A nanobody against the proteinase inhibitor SMPI

The target is SMPI, a proteinase inhibitor of family I36 from Streptomycetaceae. The site considered here is a short stretch of strand and the loops around it. All structures and effects of replacements described below are computed, not measured.

Target sequence: MRTTTPATMLTAATLAAATVLLPTAAPAAGAAAVPRGTCGPGELCLWGKPDYRGARQTHELFRVEIQNCVPLPPGTDAQSLVNRLGRPVTTYQSDECEETGEFETYPGDGTWIPQSPHRVRAFKVWER

Starting nanobody: DVQLVESGGGLVQPGGSLRLSCAASGRSLSDFFMGWFRQAPGKEREFVVAIVLDEIIDDAVSLEGRFTISRDNAKNTVYLQINSLRPEDTAVYYCASIELTKPFTVKDDSYYEYWGQGTLVTVSS

Computed backbone of the complex, before any changes:
Amino acid sequence: MRTTTPATMLTAATLAAATVLLPTAAPAAGAAAVPRGTCGPGELCLWGKPDYRGARQTHELFRVEIQNCVPLPPGTDAQSLVNRLGRPVTTYQSDECEETGEFETYPGDGTWIPQSPHRVRAFKVWER
Amino acid sequence: DVQLVESGGGLVQPGGSLRLSCAASGRSLSDFFMGWFRQAPGKEREFVVAIVLDEIIDDAVSLEGRFTISRDNAKNTVYLQINSLRPEDTAVYYCASIELTKPFTVKDDSYYEYWGQGTLVTVSS
């Protein structure tokens, strides 16, 4: 929509153009930030979605048997993780920690993985 | 691109305090994880503190809780509050950032993508 503003003149009869006001669409405000989970000290945190989003589960060293396979609850997997346990963690595509599928080992000193290279279905925590 | 500029360094007495600023331009700090590193003369650069998804990550044992990071998103600025300054805190202090979507180990400076020029803090002995 275009309007022109007449110029105001002290002299006789010249049409002033009306103001053109184009509606300026503001750039759409960015979508509200999707909440991201956090991971406290001494925790292994796993999220169902990439980028630390979705259902979060946390595991503490105290509650995990070292060097034993810990399957995630049935029907769940993880696509992002944070290892703040202070111990190395191997994540597995296999829910039995089989190394015939994909797996990856992450240091325990604050490693943040926004996109796991596989869907995590189990993990092991190592002494070192 | 994000550009980071540190400020607030200077000469201080032992036991004093300083607040360093890291002003960001070009992009919002909300897209990044932010950390502070320092390098004393003749030493390797070392991790000080970071803010990652609203978690503060530090080495409280070795730094005795004297360093605190904060973020002001409205000013696109990250701060480092340094309390109870000691001569061994003399160093150039750097802020650094990495995009939220990148993997990293928080204390490992090789992962951080963007760095300021540094600001010198000198604690007289």

Numbering runs sequentially along each chain and follows no antibody scheme. On the target, the strand spans Gly110 to Ile113, and nearby loops supply Arg36, Thr38, Tyr52, Arg84 and Pro114.

In the starting nanobody's third binding loop, CDR3, Phe104 and Val106 form backbone hydrogen bonds with target Trp112 and Gly110, respectively. Both lie against Trp112, as do Val52, Leu53 and Ile57 of CDR2. Binder Glu55 forms a salt bridge with target Arg84, and Phe33 of CDR1 meets target Tyr52. Each variant is built on the baseline, the best design so far, and compared with it.

F104Y is computed to be unfavorable. The tyrosine keeps the backbone bond and packing with target Trp112, although binder Leu53 loses contact with that residue. The added hydroxyl may be awkward in these nonpolar surroundings.

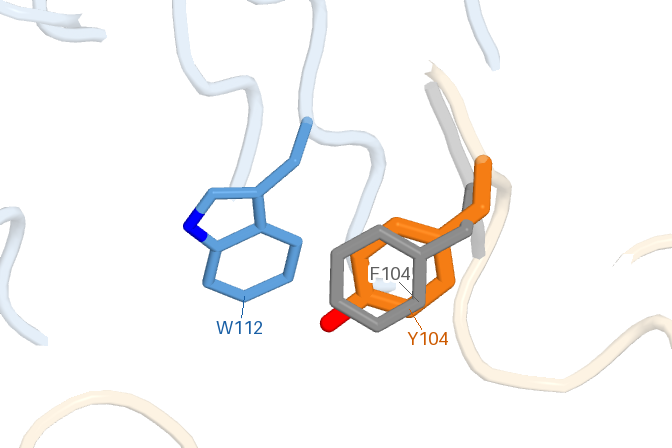
F104Y beside target Trp112, with the old side chain in gray, the new one in orange and the target in blue. The close-ups each come from a single predicted structure, whose polar contacts are dashed; the discussion ignores those that don't recur across predictions.

With K102W, in CDR3, predicted binding is weaker. Like the lysine, the tryptophan only grazes target Trp112 and Pro114, so the large ring gains no packing. The contacts do not explain the decline.

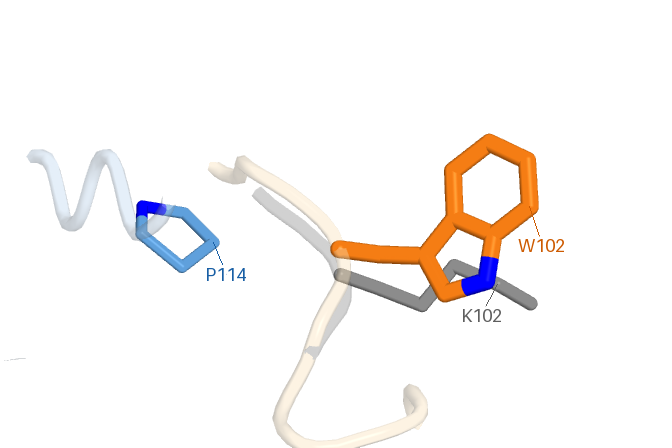
K102W near target Pro114.

S28P/D109P leaves predicted affinity about the same and is not kept. These binder positions, in CDR1 and CDR3, have no lasting contact with the target before or after replacement.

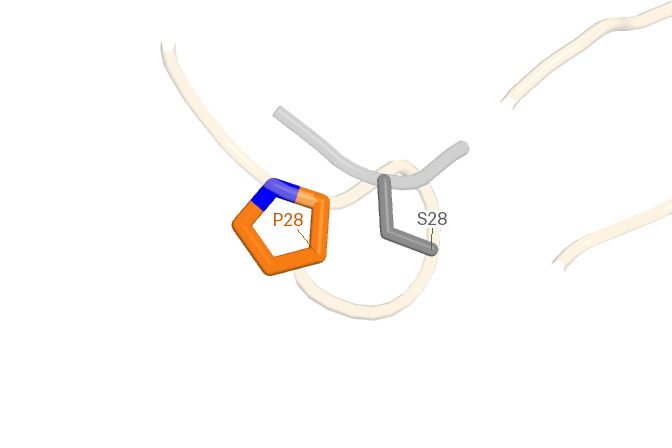
S28P, with no target residue near enough to draw.

P103M/T105A, in CDR3, is computed to be roughly neutral. The proline rests on target Pro114, whereas the methionine reaches target Tyr106 and Ile113. Binder position 105 stays marginal. Binder Val106 gains packing with target Gly110 while binder Ile57 leaves target Arg84, so gains and losses may cancel.

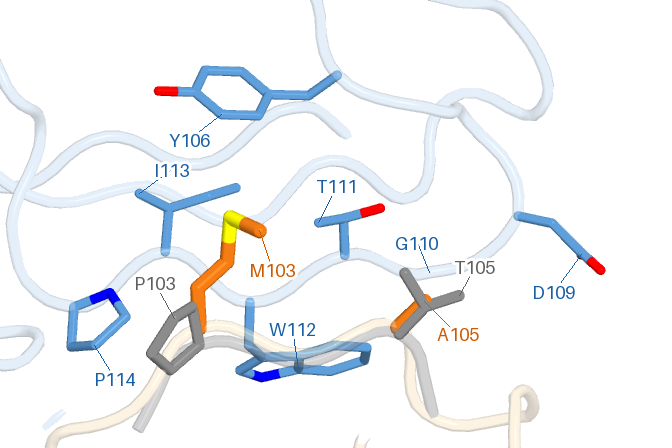
P103M/T105A with target Tyr106 and the stretch from Asp109 to Pro114.

With V52Q/K102V, the modelled interaction gets weaker. The glutamine still lies against target Trp112, and binder position 102 remains peripheral. However, binder Leu53 loses target Tyr52 and Trp112, and the salt bridge to target Arg84 passes from binder Glu55 to Asp58. A polar amide may suit the tryptophan less well than valine does, but neither replacement is tested alone.

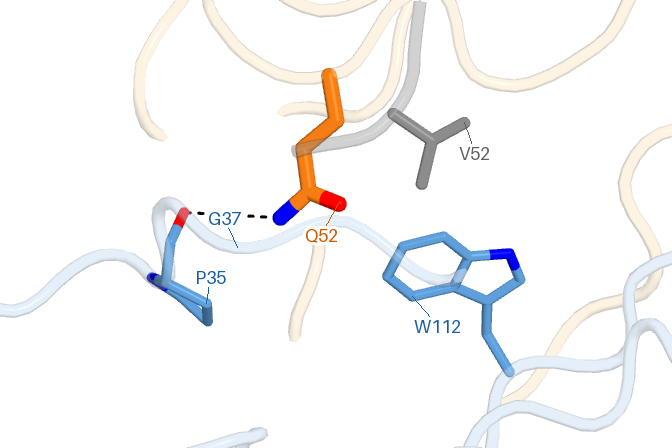
V52Q with target Pro35, Gly37 and Trp112.

E99R/K107G increases predicted affinity and succeeds the starting design as the baseline. In CDR3, position 99 holds no contact with either side chain, and the glycine gives up the lysine's faint contact with target Asp109. Binder Thr101 gains a backbone hydrogen bond to target Gln115, while binder Val106 loses its bond to target Gly110. The benefit may come indirectly, from how the loop settles.

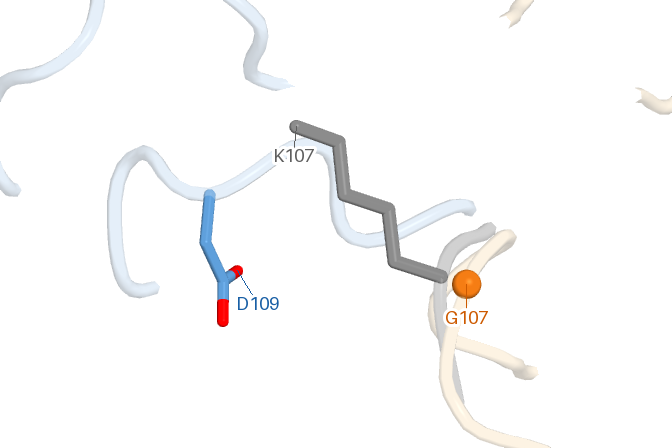
K107G near target Asp109.

K102F/P103V is computed to be unfavorable against this new baseline. The phenylalanine only skims the target, and the valine keeps the proline's contact with target Pro114. Yet the nanobody shifts, breaking the links from its Glu55 to target Arg84 and its Thr101 to target Gln115. Either replacement could be responsible.

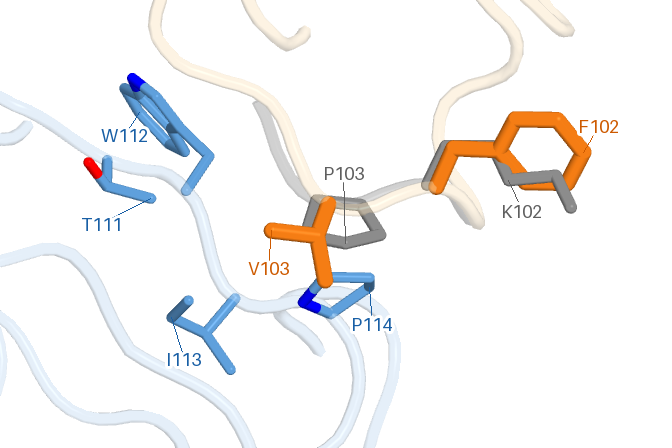
K102F/P103V with target Thr111, Trp112, Ile113 and Pro114.

For D54L/K102N/P103A, predicted affinity decreases. Binder positions 54, in CDR2, and 102 remain at the fringe of the interface, and the alanine meets target Ile113 instead of Pro114. The nanobody again moves, regaining the bond to target Gly110, but its Phe33, Glu55 and Thr101 lose contact with target Tyr52, Thr38 and Gln115, respectively. The cost cannot be assigned to one replacement.

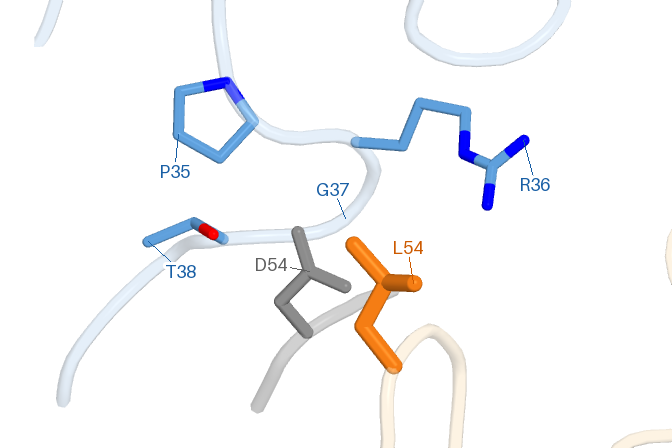
D54L beside the target loop from Pro35 to Thr38.

With F33L/V106I, predicted binding is much weaker. The leucine loses the phenylalanine's contact with target Tyr52, while the isoleucine stays against target Trp112. The salt bridge to target Arg84 and the hydrogen bond to target Gln115 also disappear. Extra bulk beside the tryptophan could disturb the fit, although the two replacements are not separated.

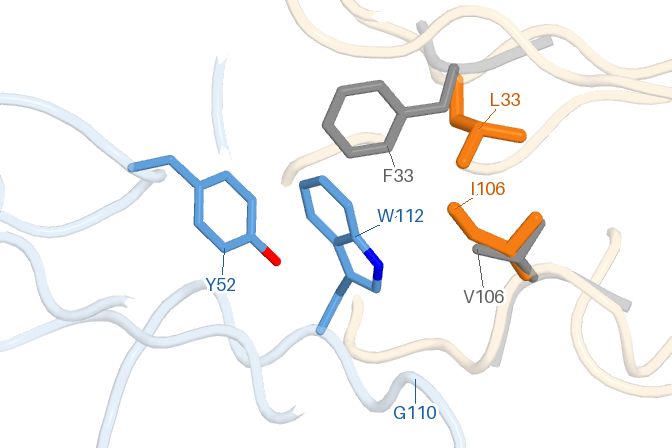
F33L/V106I with target Tyr52, Gly110 and Trp112.

S28P/L29I/F33N, all in CDR1, makes the modelled interaction stronger and becomes the baseline. None of the new residues holds a contact with the target, so the ring contact between binder Phe33 and target Tyr52 appears dispensable. Binder Pro103 now also touches target Ile113, and binder Val106 both rests against target Gly110 and recovers its backbone bond there. This closer fit along the strand may outweigh contacts lost by binder Leu53, Glu55 and Thr101. The credit belongs to the three replacements as a group.

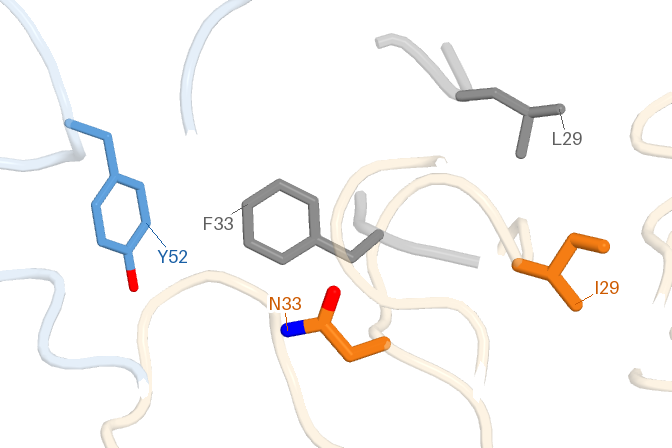
L29I and F33N with target Tyr52.

V52A is computed to be strongly unfavorable. The alanine still touches target Trp112, and binder Leu53 regains contact with it, but binder Val106 no longer packs against target Gly110. Because this replacement stands alone, it shows that the valine matters, probably because its branched side chain fills space beside the ring that a methyl group cannot.

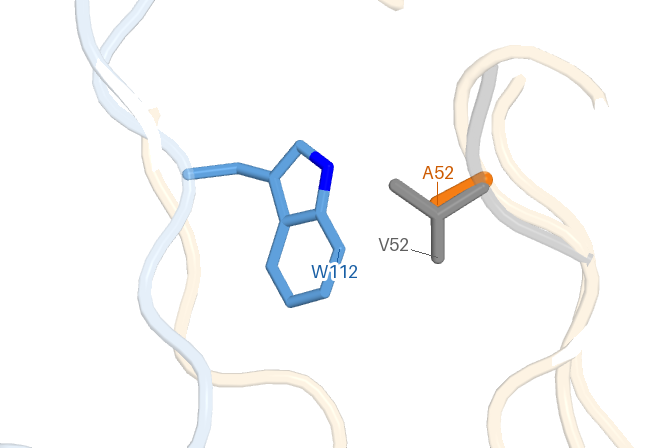
V52A beside target Trp112, with the old binder overlaid on the new pose.

L53G/V106A/S110E leaves predicted binding essentially unchanged, and the baseline stands. The glycine gives up the leucine's contact with target Tyr52. The alanine loses packing with target Gly110 and Trp112 but keeps the backbone bond, and binder position 110 stays out of contact. New backbone hydrogen bonds from binder Ser30 and Phe32 to target Arg36 may compensate, although binder Arg71 brings a like charge near that arginine.

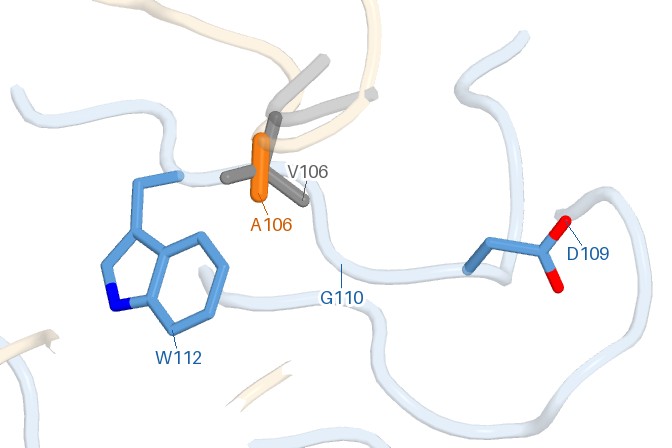
V106A with target Asp109, Gly110 and Trp112.

With I57P/F104W, predicted affinity decreases sharply. The proline loses the isoleucine's contact with target Trp112, while the new tryptophan keeps both the backbone bond and the packing there. Binder Pro103 and Val106 lose packing with target Ile113 and Gly110, respectively. Proline may distort CDR2, the larger ring may crowd CDR3, or both.

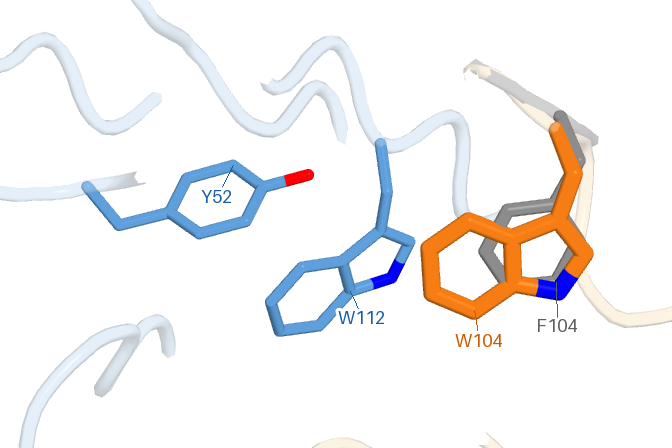
F104W with target Tyr52 and Trp112.

L53D/V106A makes little difference to the modelled interaction and is not carried forward. The aspartate trades the leucine's contact with target Tyr52 for contact with target Arg36 and a hydrogen bond to target Thr38, polar partners that suit a carboxylate. The alanine again keeps only its backbone bond. Polar gains plausibly offset the lost packing.

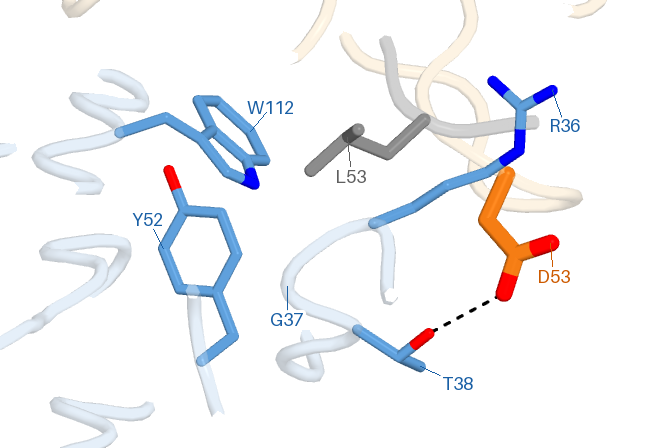
L53D with target Arg36, Gly37, Thr38, Tyr52 and Trp112.

D58N, in CDR2, is computed to be favorable and becomes the baseline. Neither side chain holds a contact with the target, but the neighboring binder Asp59 gains a salt bridge to target Arg84. Removing a negative charge from this acidic loop may let that neighbor settle against the arginine.

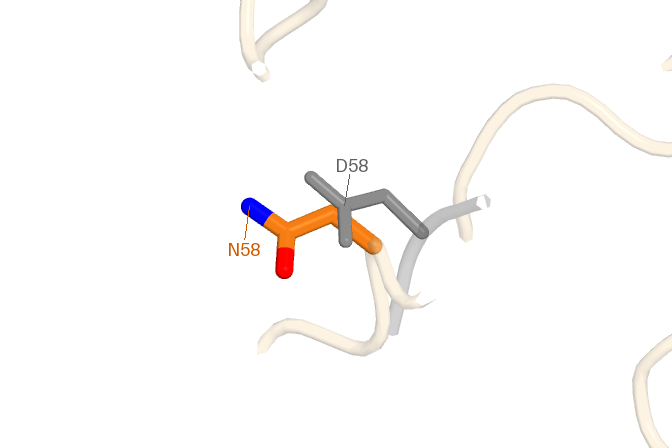
D58N, with no target residue near enough to draw.

This baseline is the best design overall. It carries S28P/L29I/F33N/D58N/E99R/K107G, and its predicted binding is much stronger than that of the start, with a confidently modelled interface. None of the six new residues makes a steady contact with the target, which suggests that the gains come through other residues.

Final nanobody: DVQLVESGGGLVQPGGSLRLSCAASGRPISDFNMGWFRQAPGKEREFVVAIVLDEIINDAVSLEGRFTISRDNAKNTVYLQINSLRPEDTAVYYCASIRLTKPFTVGDDSYYEYWGQGTLVTVSS

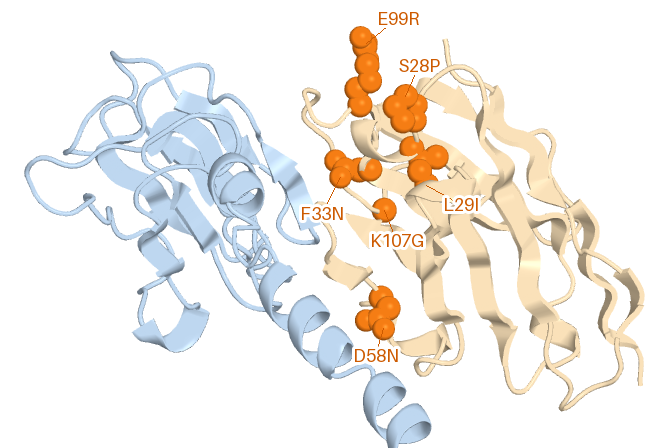
The final complex, with the target in pale blue, the binder in pale orange and side chains that differ from the start as orange spheres.

The predictions favor a binder that surrounds target Trp112 with nonpolar side chains of fitting size: Val52, Ile57, Phe104 and Val106. Binder positions 104 and 106 also pair with the target strand through their backbones, supported by binder Thr105 bonding to target Thr111 and binder Pro103 resting on target Ile113 and Pro114. Target Arg84 is best met by acidic binder residues at 55 and 59, with neutral asparagine at 58.

On the binder, the predictions tolerate glycine or aspartate at 53 together with alanine at 106, and they do not require a ring at 33. They argue most directly against alanine at 52, tyrosine at 104 and tryptophan at 102, and every variant lacking Lys102 fares worse. Glutamine at 52, proline at 57, tryptophan at 104 and isoleucine at 106 also warrant caution, though each appears only in combination.